Mutational analysis of a minibinder against structural protein P5

The target was structural protein P5 from Porphyromonas.

Target sequence: MMTPLGLRRNNPGNLRYSPRNQWRGSTYRSGAFEQFSTMAYGYRALLITLRTYMQKYRLTTVGDLVTRWAPPEDHNDTEAYVCFVERKTGFHRWQELRCDKPTLIALASAISHQENGVPAVLSEVEEGWKLI

Starting minibinder sequence: MKNLSEDQKERLIRALGNVEQYLKDQIKEQGKISKKDKKKFEKIFDYLKEIKSKNNAEEILKIVEKIIKLFKELGFSEEDASILRAHLKSIINE

All structures and binding effects described here were inferred by computation rather than observed.

The first design carried R11F/N18L/E94R, two mutations in the binder's first helix and one in its C-terminal loop. The starting design had no reliable placement on the target, so the original residues had no assignable partners. The variant was predicted to bind more weakly. It also lacked a dependable pose, leaving no contacts to explain the decline.

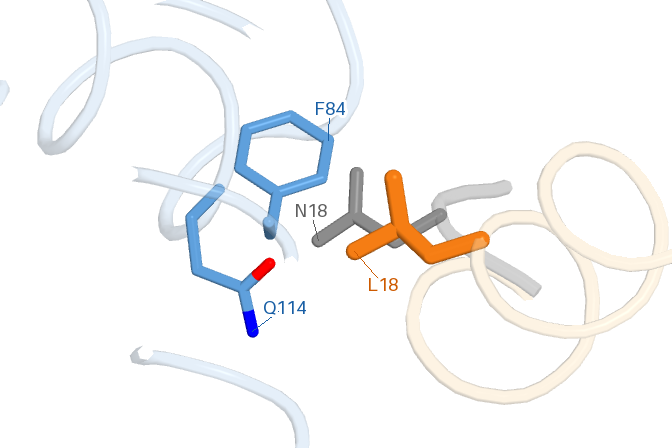
N18L near target F84 and Q114, with the old binder laid onto the new pose; in close-ups the old side chain is gray, the new one orange and target residues blue. Throughout, dashed lines are the polar contacts of just the one model drawn; the description keeps to bonds found in a majority of the models.

I83D replaced an isoleucine in the binder's fourth helix, likewise without known partners. Computed binding went down, and the binder's placement remained uncertain. A charged group may be unwelcome here, although no contacts were available to support that reading.

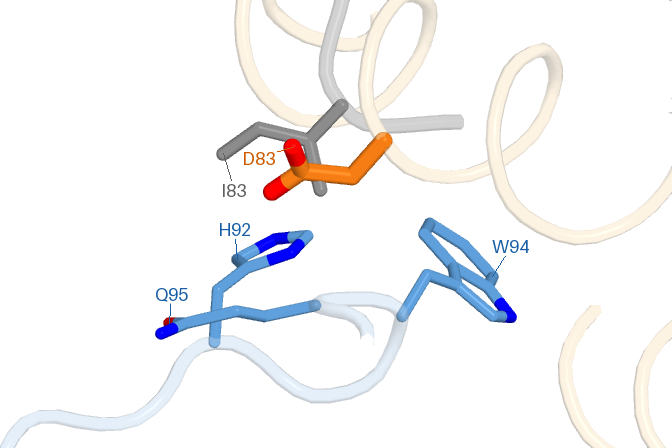
I83D with target H92, W94 and Q95.

I83V/H87Q altered the same isoleucine and a histidine one turn further along, neither yet located on the target. This design was expected to be a weaker binder than the start. No convincing pose emerged, and the effects of the two mutations could not be separated.

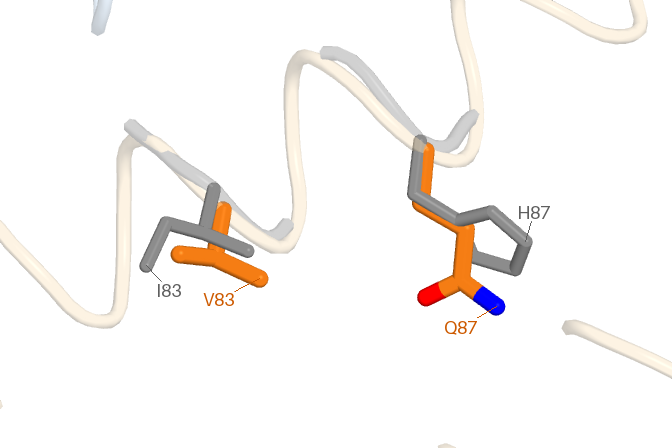
I83V/H87Q, with the old binder laid onto the new pose and no target residue close enough to be drawn.

Q21I exchanged a polar residue of the first helix, with no established contacts, for a branched hydrophobic one. It was predicted to boost binding, and the variant became the working design. The binder now had a credible pose, with I21 against target P72 and E79. The proline ring and the aliphatic part of the glutamate probably offered a nonpolar surface that suited isoleucine.

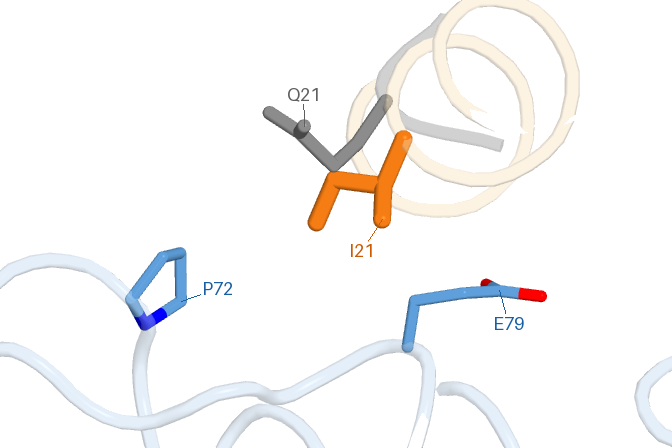
Q21I with target P72 and E79.

L84H changed a leucine of the fourth helix that rested against target W94. The mutation was predicted to be severely damaging, and it was discarded. The pose became unreliable, perhaps because a polar imidazole could not reproduce the fit of leucine against the tryptophan ring.

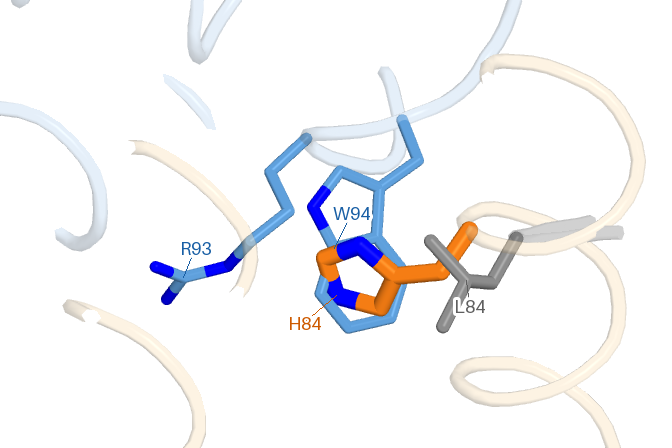
L84H with target R93 and W94, the variant laid onto the earlier design's pose.

N18K/S90R lengthened two polar binder residues and gave each a positive charge. N18 had touched target G63 and hydrogen-bonded to T67, while S90 had hydrogen-bonded to target E96. Computed binding went down sharply, and the binder no longer docked convincingly. Lysine may have been too long to lie so near the target's helix backbone, but either mutation could have been responsible.

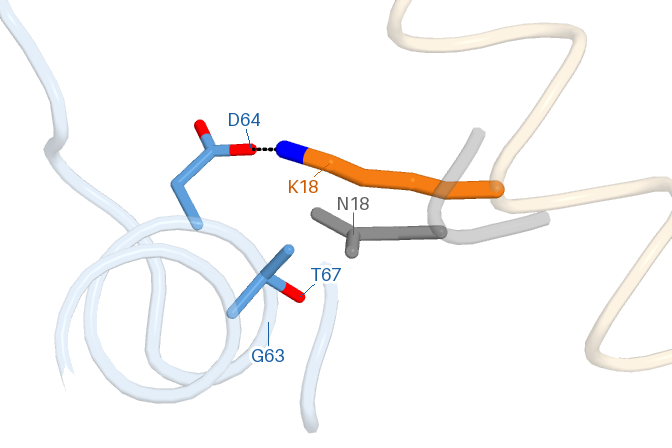
N18K with target G63, D64 and T67.

I83Y introduced an aromatic ring where isoleucine had packed against target H92 and W94. The design was predicted to bind more tightly and became the working design. Y83 kept both contacts and added target Q95, suggesting that a side chain with greater reach covered this loop more fully.

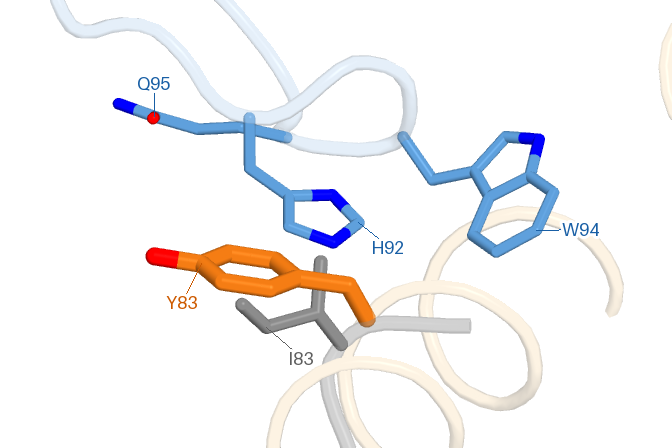
I83Y with target H92, W94 and Q95.

A15P affected a residue of the first helix that only grazed target D64. It was predicted to diminish binding greatly, and no trustworthy pose remained. Proline cannot donate a backbone hydrogen bond and probably distorted the helix that presented the binder's N18 and I21.

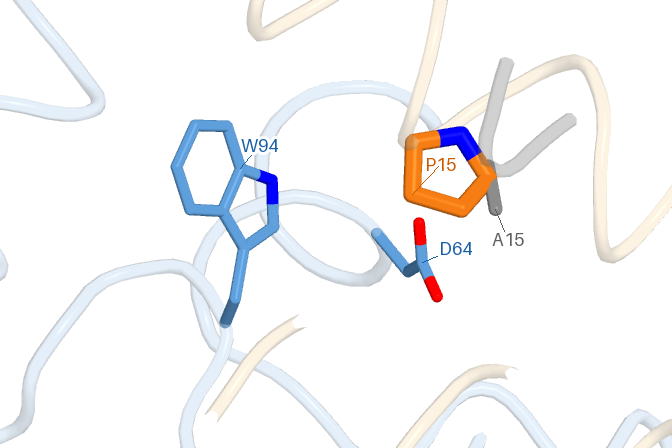
A15P with target D64 and W94, the variant laid onto the earlier design's pose.

Y22F/D25S removed a hydroxyl and a negative charge from the first helix. Y22 had lain against target R93 and W94, and D25 against the similarly charged target E79. The pair was predicted to be advantageous and was carried forward. F22 retained the tyrosine's partners, while S25 still touched E79 without repelling it. Relief of that repulsion was a plausible cause, although neither mutation was tested alone.

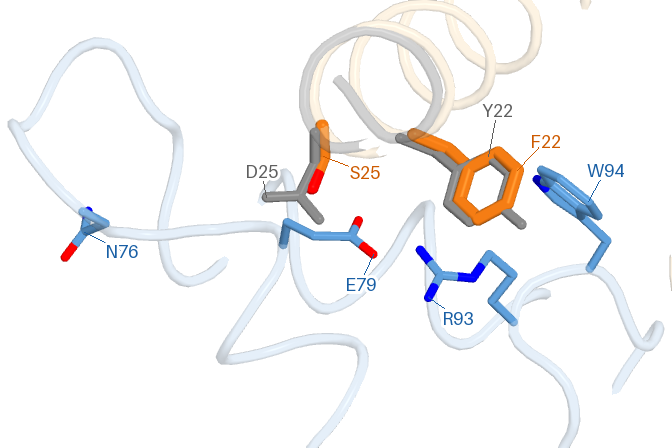
Y22F/D25S with target N76, E79, R93 and W94.

The next design introduced D80S/A81V/E94D. In the fourth helix, D80 had hydrogen-bonded to target H92 and A81 had made no lasting target contact; in the terminal loop, binder E94 had formed a salt bridge with target R58. Computed binding went up, and all three mutations entered the working design. S80 preserved the hydrogen bond and also packed against H92, V81 stayed out of the interface, and D94 kept the salt bridge. Elsewhere, binder R14 gained contact with target D64, I21 shifted from target P72 to T78, and H87 from target W94 to E96. The gain may therefore have reflected a resettling of the interface as much as any single side chain.

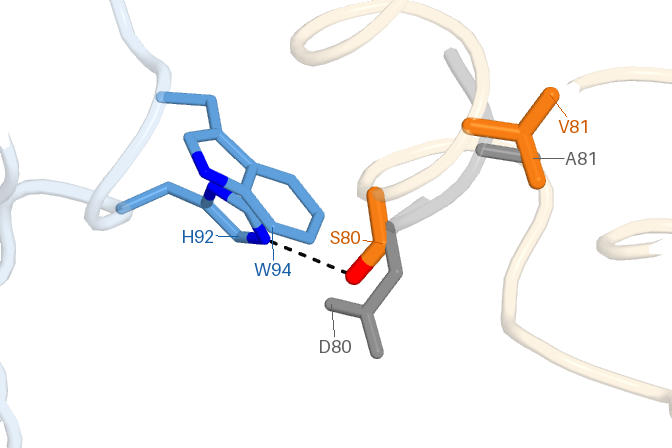
D80S/A81V with target H92 and W94.

V19I/S80F/S90R enlarged three binder residues. V19 had contacted target W94, while S80 and S90 had hydrogen-bonded to target H92 and E96, respectively. The result was expected to be a weaker binder and was not retained. I19 still touched W94 and R90 formed a salt bridge with E96, but F80 gave up H92 for W94, and binder I21 lost target T78 and E79. These losses may have outweighed the new ion pair.

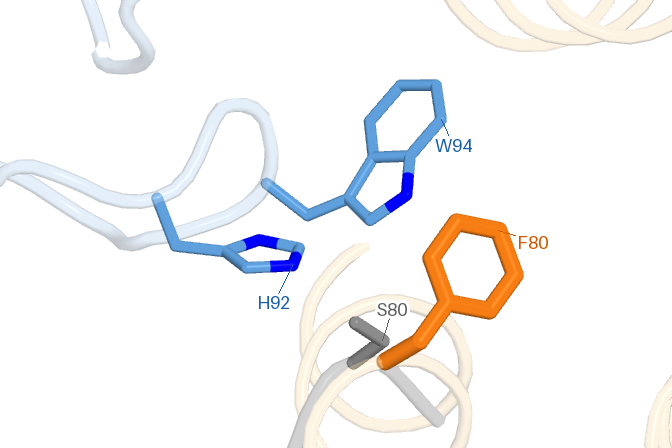
S80F with target H92 and W94.

Y83L/D94H replaced the tyrosine covering target H92, W94 and Q95 and the aspartate paired with target R58. This design was predicted to bind more tightly and took over as the working design. L83 reached the same three residues, so an aromatic ring was apparently unnecessary. Binder H94 made a backbone hydrogen bond with R58 in place of the salt bridge, and S90 lost its hydrogen bond to target E96. These contacts did not readily explain the improvement.

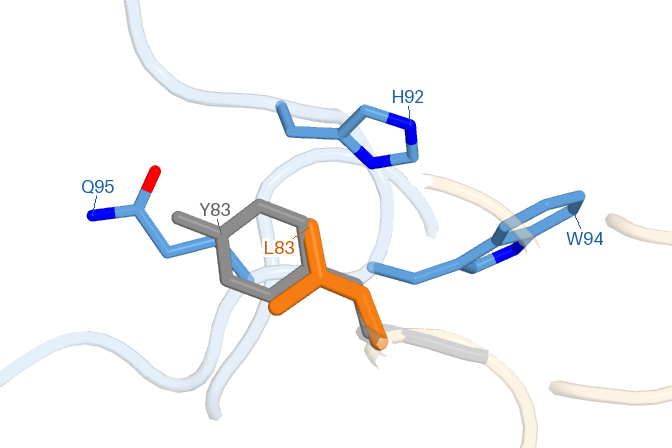
Y83L with target H92, W94 and Q95.

D7K/L83V/L84F reversed the charge of a first-helix residue that just brushed target R58. It also changed both leucines facing target W94, of which L83 additionally touched H92 and Q95. Computed binding fell steeply. V83 and F84 kept their partners, but K7 had no consistent contact. Binder R14 lost target T67 and R68, while N18 gained hydrogen bonds to D64 and T67. Reshaping the side chains around the tryptophan may have shifted the first helix, although the charge reversal could also have contributed.

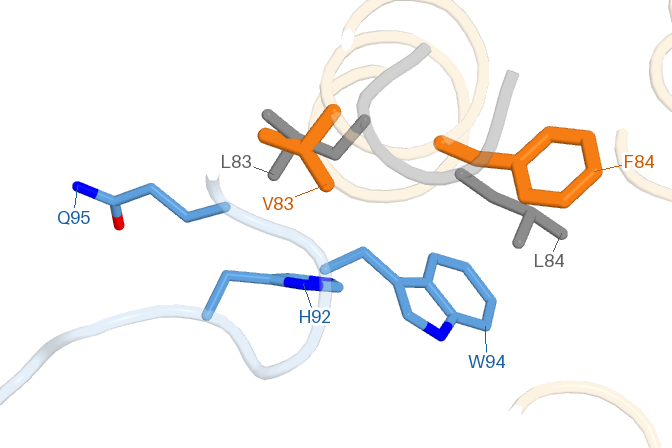
L83V/L84F with target H92, W94 and Q95.

F71Y/H94Y placed tyrosines at two binder sites: F71, in the third helix, had packed on target W94, and H94 had made the backbone hydrogen bond with target R58. The pair was predicted to diminish binding. Y71 still met the tryptophan, and Y94 both packed against and hydrogen-bonded to R58. Binder S25 gained a hydrogen bond to target E79, but S80 lost its bond to target H92. That loss, or the cost of burying a hydroxyl at position 71, might account for the decline.

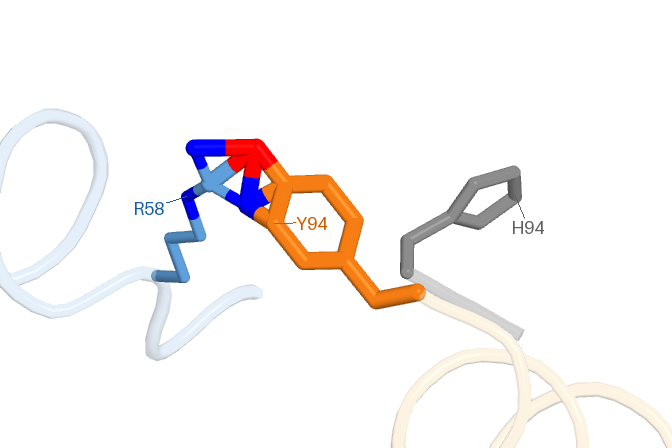
H94Y with target R58.

L84W put a much larger side chain in place of the leucine adjoining target W94. The design was predicted to bind more weakly. W84 maintained that contact, but binder N18 exchanged its hydrogen bond to W94 for one to target D64, and R14 no longer packed against target T67 and R68. Because this mutation stood alone, it suggested that extra bulk at position 84 disturbed the seating of the first helix.

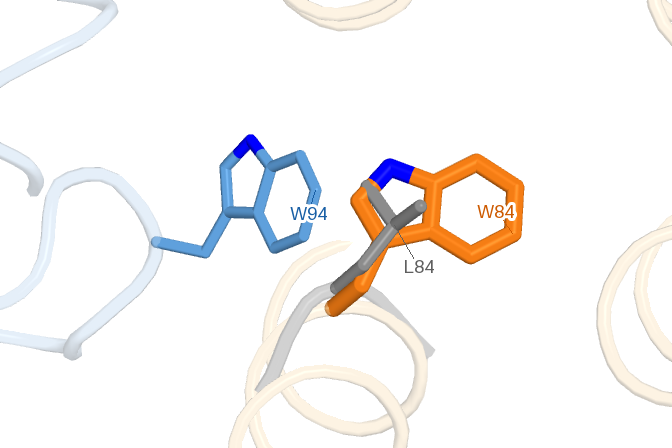
L84W with target W94.

In R11Q/A15K/H94W, the affected binder residues were R11, which had lain against target R58 despite their shared charge, A15, at the edge of target D64, and H94, bonded to R58. The combination was expected to be a much weaker binder. Q11 removed the repulsion and K15 formed a salt bridge with D64, yet binder R14 lost D64 and T67, and the new tryptophan touched R58 without a hydrogen bond. Lysine may have displaced R14, in which case an attractive new ion pair came at the expense of existing packing.

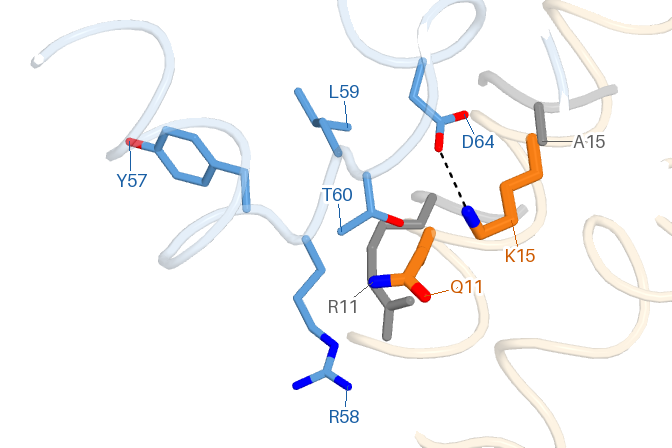
R11Q/A15K with target Y57, R58, L59, T60 and D64.

I21S/S80Q/L84A changed the binder residues that had packed on target T78 and E79, hydrogen-bonded to H92 and rested on W94, respectively. Computed binding went down, so the working design was kept. S21 and S25 formed hydrogen bonds with E79, but S21 no longer packed against T78 or E79. Q80 touched H92 without bonding to it, and A84 offered W94 less surface. The added polar contacts probably failed to repay these losses.

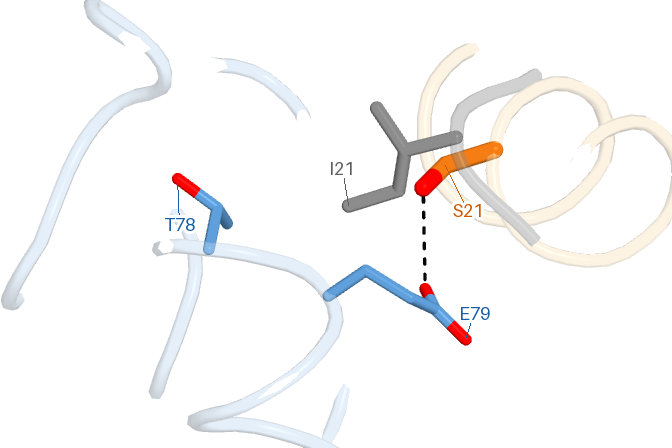
I21S with target T78 and E79.

The best design overall was the one produced by Y83L/D94H, which differed from the start by Q21I/Y22F/D25S/D80S/A81V/I83L/E94H. It had a confidently modelled interface and was predicted to bind far more tightly than the starting design.

Final sequence: MKNLSEDQKERLIRALGNVEIFLKSQIKEQGKISKKDKKKFEKIFDYLKEIKSKNNAEEILKIVEKIIKLFKELGFSEESVSLLRAHLKSIINH

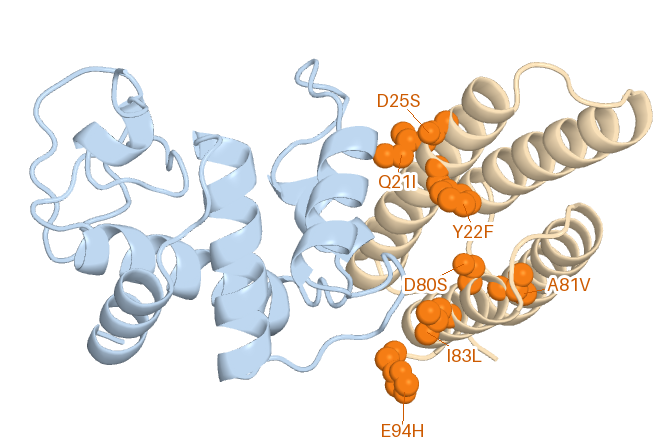
The final complex, with the target pale blue, the binder pale orange and side chains that differ from the start shown as orange spheres.

Taken together, the predictions favored a hydrophobic surface around target W94, supplied by binder V19, F22, F71, L83 and L84, with a hydrogen bond from N18. Leucine was preferred at position 84, where every polar, larger or smaller replacement occurred in a design with weaker predicted binding. Position 83 favored leucine or tyrosine, both of which spanned target H92 to Q95. Beside target T78 and E79, the models preferred a hydrophobic residue at position 21 and a small neutral one at 25.

The surrounding contacts were more polar: a small hydrogen-bonding residue at position 80 for target H92, H87 for D64 and E96, R14 lying along L59, D64, T67 and R68, and binder H94 beside R58. Several of these preferences rested on combined mutations and remained tentative. The predictions argued against proline within the first helix, extra bulk at position 84 and, less firmly, an acidic residue facing target E79 or long basic residues at positions 15, 18 and 90, where even a new salt bridge did not ensure stronger computed binding.